# Nanobody design against a Myxococcales FAS1-like dehydratase domain

Target sequence: MAKAEEFVGREYGPFTYHVGHEKIREYASATKNSHPWHHDEAAAEAVGGLMAPPMFAVIPTFKPVIACVSDEELEIDLAKLVHGEQEFQFHRPIRAGDKLITTGCMETVREKGPMYFVKIRTTTTDGDGEAVVTGLWNLVIRI

Starting nanobody: DVQLQASGGGSVQAGGSLRLSCVASQNLRNIDFMGWYRQVPGSQRERVALIDSDVAAYAGSVEGRFTISRDNAKNSIYLQMNNLKPEDSAVYYCRAFAGGFYWGQGTQVTVSS

Backbone model:
């Protein structure tokens, strides 16, 4: 318990992700989202350019989350992940051409019986430092 | 596995400068980020500076005085430490994240008043 609490507030990163036009289209197709704003640049011009569907945010934020829980001092094994949820709050859409910079932070870590309950906050900005998306990841991992 | 070799520590008077080097055993393109940590006896390791391919981040206590940089051709990162203070005295460790964390051996920095 005391050892796990020492990881609260630790930051991991930076992790840079360059959002590609084709990656957005691939993701939208793979998730069966046919909306033209995710596929057709001409159609998307009215809304500021080709944009990613909201759950695309998993891609630029996944490695930061892995870094948070892979700290050897914490001794967490992702193969023992029992439950995972994430929520994203968008300050603006993710757009093709974005340079996204993400850090992960251990917000809480609780050891309860044979489980770790881990809450991780991811903070993503663009190359100008403007906020893009904040993620909250709730993980339950067997010890 | 990533092996990391840190060097460049030493003794210097306050106000002086040192440059630390860390050589990685893998191409830096295969490493998500690297950085420098420091540790004073009896304390936890403190994050000093981190760098990925494009961006550097610093602890507030060193911002403006320390500069992290990378050289892909030499598989190395560097920490330029200027205007050193006695409170910067510590063992400095290089760290990398590449699917997991890897530590280098420490290099001692001692700043006398």
């Amino acid at each position: 318990m005391a050892k796990a609490e020492e990881f609260v507030g630790r930051e991991y990163g930076p992790f840079t992700y360059h959002v590609g036009h084709e990656k957005i289209r691939e993701y939208a197709s793979a998730t069966k989202n046919s909306h033209p704003w995710h596929h057709d640049e001409a159609a998307a011009e009215a809304v500021g350019g080709l944009m990613a569907p909201p759950m695309f945010a998993v891609i630029p934020t996944f490695k930061p989350v892995i870094a948070c829980v892979s700290d050897e001092e914490l001794e967490i094994d992702l193969a023992k992940l029992v439950h995972g949820e994430q929520e994203f709050q968008f300050h603006r859409p993710i757009r093709a051409g974005d340079k996204l910079i993400t850090t992960g932070c251990m917000e809480t870590v609780r050891e309860k019986g044979p489980m770790y309950f881990v809450k991780i906050r991811t903070t993503t900005t663009d190359g100008d430092g403007e906020a893009v998306v904040t993620g909250l990841w709730n993980l339950v991992i067997r010890i | 596995d990533v092996q990391l070799q840190a060097s460049g520590g030493g003794s210097v008077q306050a106000g002086g400068s040192l440059r630390l080097s860390c050589v990685a055993s893998q191409n830096l393109r295969n490493i998500d980020f690297m950085g420098w940590y420091r540790q004073v006896p009896g304390s936890q390791r403190e994050r000093v500076a981190l760098i990925d391919s494009d961006v550097a981040a610093y602890a507030g206590s060193v911002e403006g005085r320390f500069t992290i940089s990378r050289d892909n051709a030499k598989n190395s990162i560097y920490l330029q430490m200027n205007n050193l203070k006695p409170e910067d005295s510590a063992v400095y460790y290089c760290r990398a994240f590449a699917g997991g964390f890897y530590w280098g051996q420490g290099t001692q920095v001692t700043v006398s008043s």

The target was a FAS1-like dehydratase domain-containing protein from a Myxococcales bacterium. The site centered on its Arg10 to His18 stretch, flanked by Lys99 and Ile101 on one side and the largely helical Lys63 to Glu72 segment on the other. The 113-residue nanobody engaged it through all three CDRs and some framework.

Structures and binding effects alike were evaluated in silico, not measured. Numbering is sequential along each chain, without an antibody scheme. Each round made one substitution in the parent, the best design up to then.

## Round 1: D54I

The nanobody's Asp54, in CDR2, lay against the target's Thr16 and hydrogen-bonded to His18. With isoleucine swapped in, the design ended up a weaker predicted binder and was dropped. No reliable binding position emerged, but removing a hydrogen-bond acceptor from this polar patch was a plausible cause.

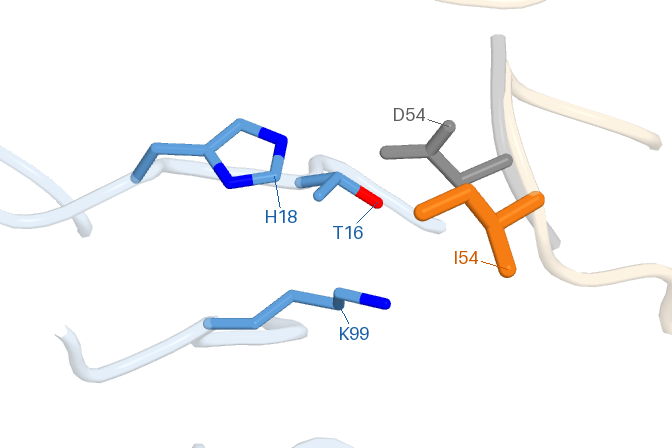
D54I near the target's Thr16, His18 and Lys99, with the old side chain in gray, the new one in orange and target residues in blue. Dashes in these pictures mark polar contacts in a single prediction; the description keeps to bonds found in a majority of the models.

## Round 2: F97Y

Phe97, in CDR3, rested on the target's Phe15, Ile66 and Ala67. Tyrosine made the nanobody bind about the same in the prediction, so the parent stayed. The new ring kept Phe15 and Ala67 but left Ile66, and the nanobody's Asp32 stopped packing against the target's Lys63. The hydroxyl found no evident partner.

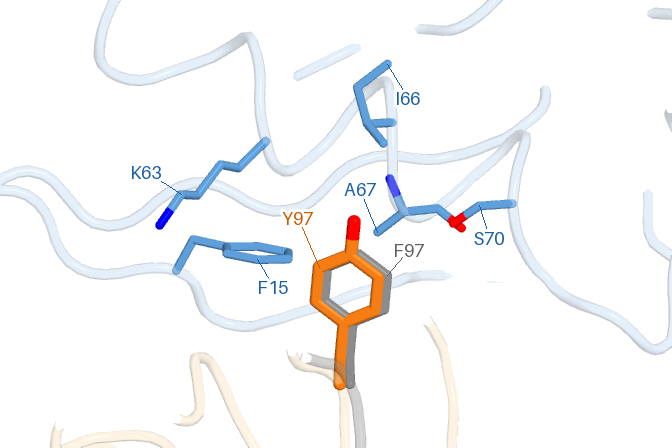
F97Y with the target's Phe15, Lys63, Ile66, Ala67 and Ser70.

## Round 3: F101K

Phe101, in CDR3, nestled against the target's Tyr12, Ala67, Ser70 and Asp71. Swapping in lysine left a far weaker predicted binder, which was discarded. The complex could not be modelled with confidence. A flexible, charged chain probably could not replace the broad ring, even with the acidic Asp71 nearby.

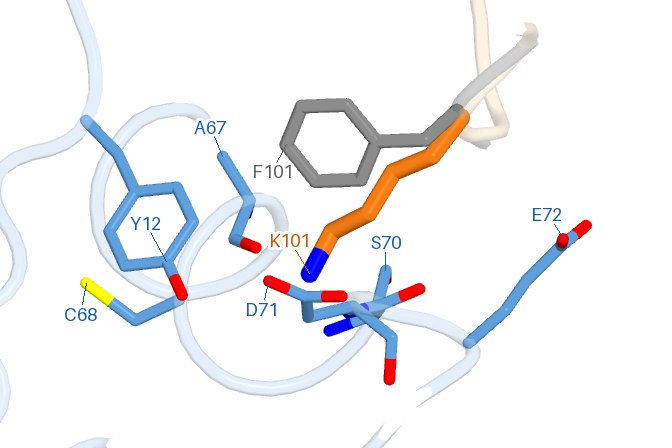
F101K laid onto the parent's pose, with the target's Tyr12, Ala67, Ser70, Asp71 and Glu72.

## Round 4: F33Y

Phe33, in CDR1, covered the target's Gly13 and Phe15. Judged against the parent, tyrosine conferred improved predicted binding and was carried forward.

Tyr33 kept both contacts, reached Tyr12 and hydrogen-bonded to the Gly13 backbone. Glycine leaves its backbone accessible, so the hydroxyl likely added a polar anchor without sacrificing ring packing. The gain came even though the nanobody's Arg47 lost its packing and backbone hydrogen bond with the target's Glu11.

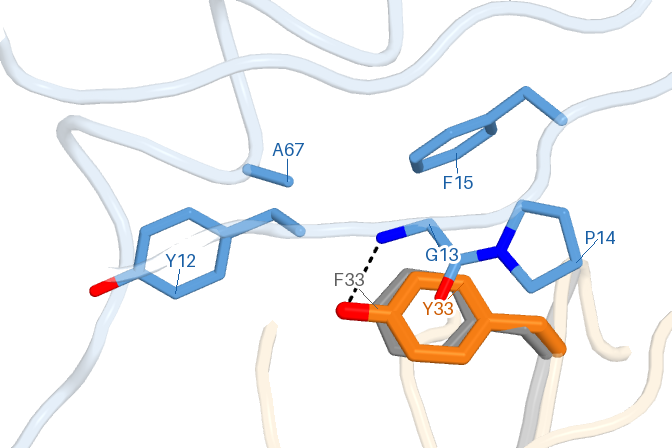
F33Y with the target's Tyr12, Gly13, Pro14, Phe15 and Ala67.

## Round 5: F97Y

The substitution of Phe97, which touched the target's Phe15, Ile66 and Ala67, was repeated in the parent carrying Tyr33. The nanobody ended up a stronger predicted binder and became the new parent.

Tyr97 again kept Phe15 and Ala67 and gave up Ile66, this time with no loss at Asp32. The changed background may have mattered, but no new contact explained the gain.

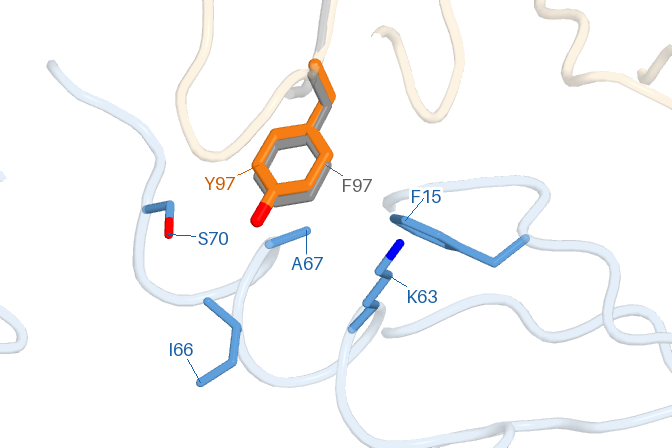
F97Y in the Tyr33 background, with the target's Phe15, Lys63, Ile66, Ala67 and Ser70.

## Round 6: G99F

The nanobody's Gly99, in CDR3, had no persistent contact with the target. Phenylalanine made predicted binding far worse and was not kept. It formed no lasting contact either, so the contacts offered no explanation. Glycine permits backbone angles that other residues disfavor, and the loop may have needed these to position Tyr97 and Phe101.

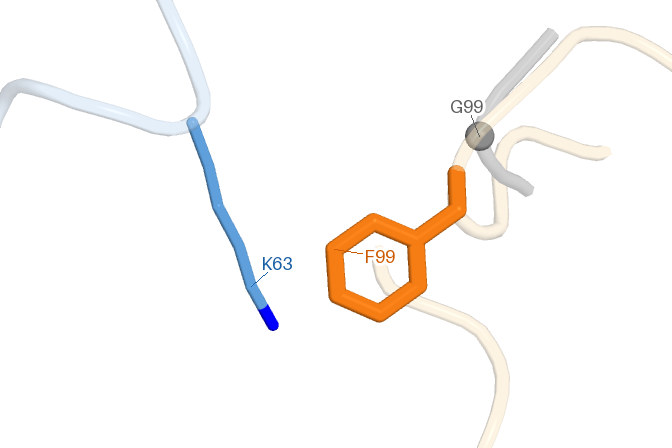
G99F with the target's Lys63.

## Round 7: Y33N

Tyr33, in CDR1, spanned the target's Tyr12, Gly13 and Phe15 and bonded to the Gly13 backbone. Asparagine left the nanobody a much weaker binder in the model, and tyrosine stayed.

Asn33 touched Phe15 and hydrogen-bonded to the Pro14 backbone, but lost Tyr12 and Gly13. CDR2 contacts also shifted. Asp52 traded its side-chain bond to the target's Thr16 for packing on Phe15 and Thr16, while Asp54 left Thr16 and His18 for a salt bridge with Lys99. A small amide apparently could not seat the nanobody as a ring did.

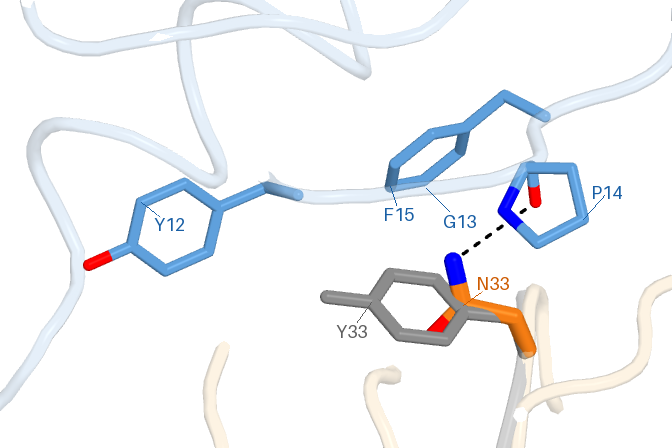
Y33N with the target's Tyr12, Gly13, Pro14 and Phe15.

## Round 8: D54E

Asp54, in CDR2, contacted the target's Thr16 and hydrogen-bonded to His18. Relative to the parent, glutamate conferred better predicted binding and was adopted.

Glu54 preserved those interactions, packed against His18 and Lys99, and formed a salt bridge with Lys99. Its extra methylene probably let the carboxylate serve histidine and lysine together, whereas aspartate had bonded to only one or the other.

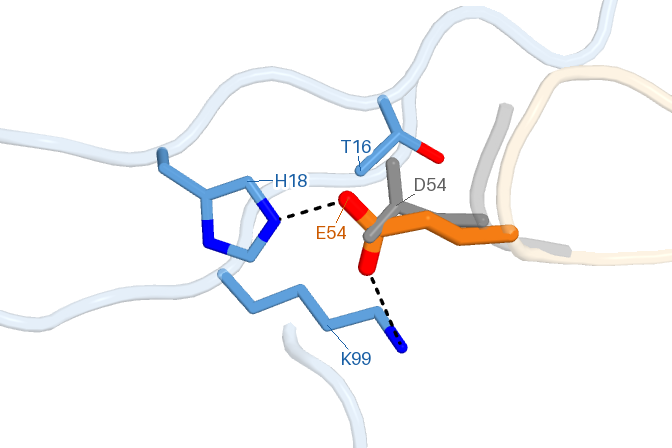
D54E with the target's Thr16, His18 and Lys99.

## Round 9: R95P

Arg95, at the base of CDR3, formed a salt bridge with the target's Asp71. With proline, the design ended up a far weaker predicted binder and was set aside. No dependable pose was found. Proline both removed the charge and restricted the backbone, and either could have been responsible.

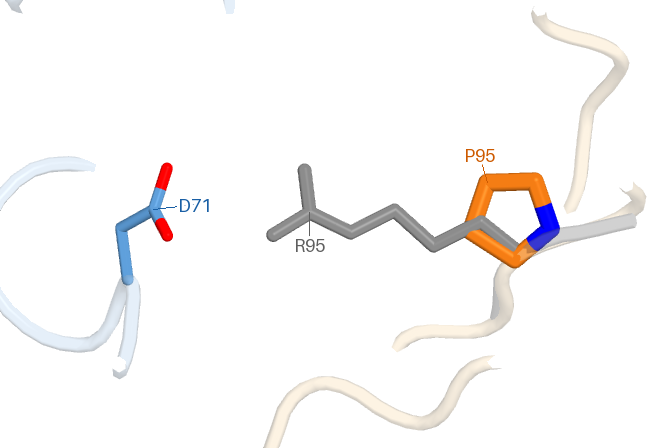
R95P laid onto the parent's pose, with the target's Asp71.

## Round 10: A57K

Ala57, in CDR2, made no consistent contact with the target. Lysine made no appreciable difference to predicted binding, so alanine remained. Lys57 reached the target's Pro14 but formed no salt bridge or hydrogen bond, and this peripheral contact seemed to add little.

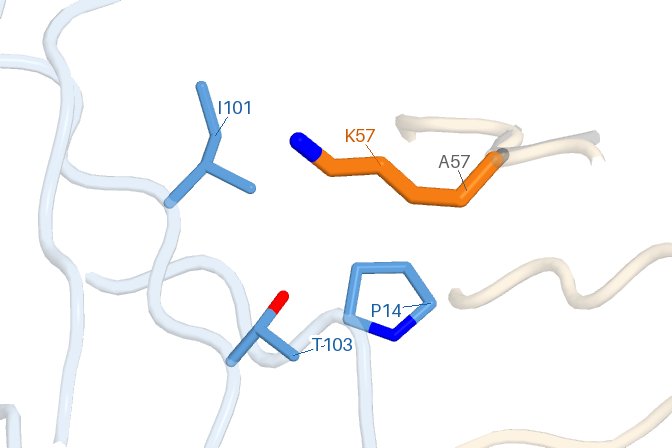
A57K with the target's Pro14, Ile101 and Thr103.

## Round 11: N30D

Asn30, in CDR1, had no stable partner on the target. Swapping in aspartate left a roughly equal predicted binder, and the parent was retained. Asp30 did not engage the target either, so its charge presumably had nothing to act on.

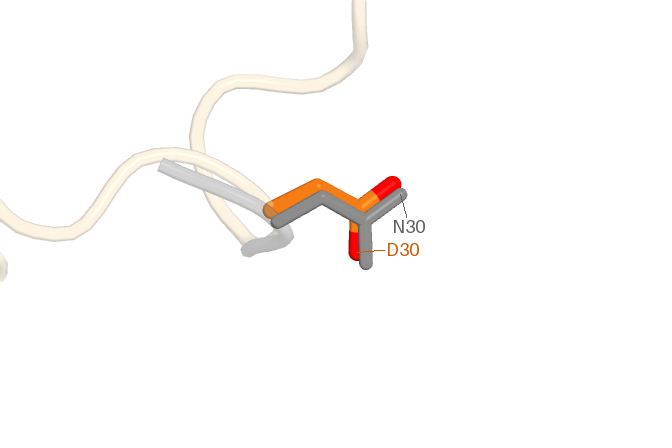
N30D, with no target residue close enough to be drawn.

## Round 12: E54N

Glu54, in CDR2, lay against the target's Thr16, hydrogen-bonded to His18 and paired with Lys99. Against the parent, asparagine conferred sharply diminished predicted binding and was rejected.

The variant's placement was too uncertain to assign contacts. Asparagine is about the size of the original aspartate and can hydrogen-bond, but it is neutral. Together with the isoleucine result, this suggested a need for negative charge here.

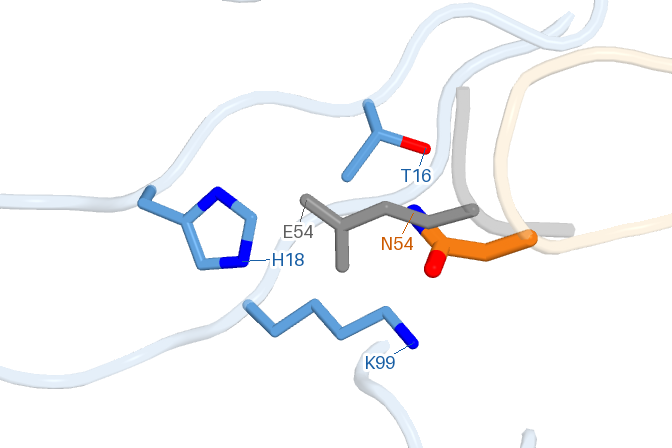
E54N with the target's Thr16, His18 and Lys99.

## Round 13: R95V

Valine replaced Arg95, the CDR3 partner of the target's Asp71. The nanobody came out a far weaker predicted binder, and arginine stayed. Again, no trustworthy complex resulted. Valine suits a strand and lacks proline's backbone constraint, so losing the long, positive side chain was the likelier explanation for both results.

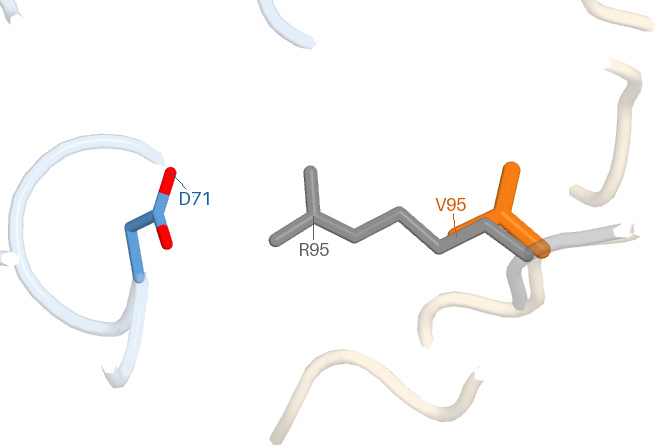
R95V laid onto the parent's pose, with the target's Asp71.

## Round 14: Y33M

Tyr33, in CDR1, packed across the target's Tyr12, Gly13 and Phe15, with a hydrogen bond to the Gly13 backbone. Methionine made the design bind far worse in the prediction and was not adopted.

Met33 held only Phe15. The nanobody's Asp32 also lost the target's Phe15, and Glu54 lost Thr16. Since neither a polar amide nor a flexible hydrophobic chain had substituted well, the flat aromatic shape appeared to matter.

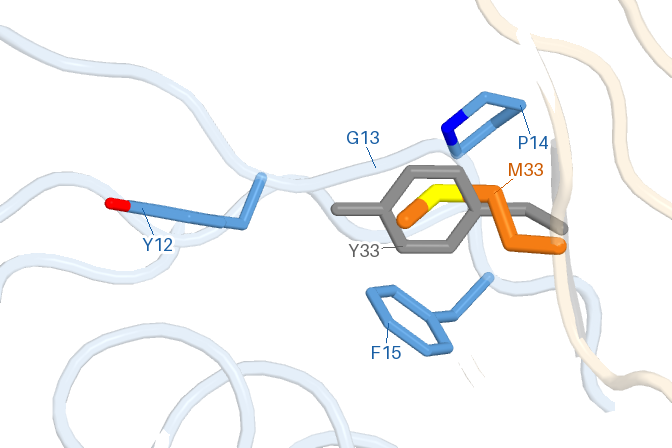
Y33M with the target's Tyr12, Gly13, Pro14 and Phe15.

## Round 15: Y97F

Tyr97, in CDR3, sat on the target's Phe15 and Ala67. Reverting to phenylalanine left predicted binding essentially unchanged, and the parent kept tyrosine. Phe97 regained the Ile66 contact. With two of three comparisons showing little difference, the hydroxyl's benefit in round 5 looked uncertain or dependent on background.

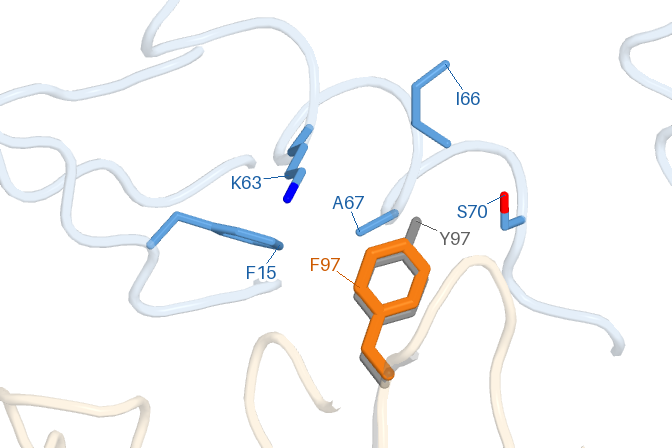
Y97F with the target's Phe15, Lys63, Ile66, Ala67 and Ser70.

## The final design

Final nanobody: DVQLQASGGGSVQAGGSLRLSCVASQNLRNIDYMGWYRQVPGSQRERVALIDSEVAAYAGSVEGRFTISRDNAKNSIYLQMNNLKPEDSAVYYCRAYAGGFYWGQGTQVTVSS

The best design was that of round 8, carrying F33Y, D54E and F97Y. It had a confidently modelled interface and was predicted to bind far better than the starting nanobody.

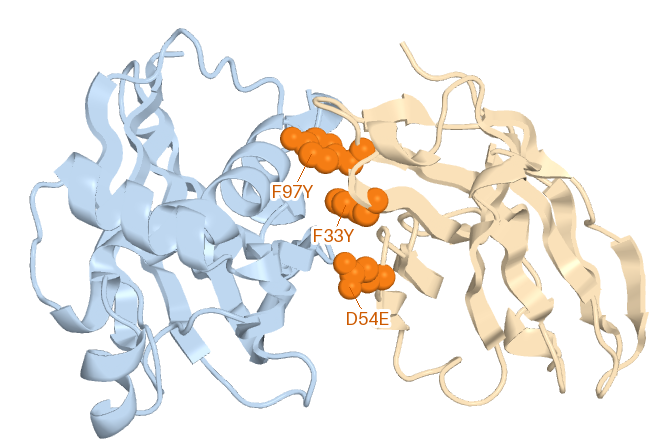
The whole final complex, with the target in pale blue, the nanobody in pale orange and the side chains that differ from the start as orange spheres.

## What this target wants from a binder

The predictions favored aromatic rings across the target's Tyr12, Gly13, Phe15 and Ala67. Nanobody position 33 did best as tyrosine, which also bonded to the Gly13 backbone. Position 97 accepted tyrosine or phenylalanine, and position 101 preferred phenylalanine to lysine.

They also favored complementary charges on either side: an acid at nanobody position 54, preferably glutamate, for the target's His18 and Lys99, and arginine at 95 for Asp71. Other contacts in the final model went untested. The nanobody's Asp32 and Arg47 paired with the target's Lys63 and Glu11, respectively, Asp52 hydrogen-bonded to Thr16, and Val55 rested on Pro14 and Ile101.

The predictions argued against replacing the rings at 33 or 101 with non-aromatic chains, neutralizing 54 or 95, or putting a bulky ring in place of Gly99. Positions 30 and 57 tolerated the charges tried, with no predicted gain.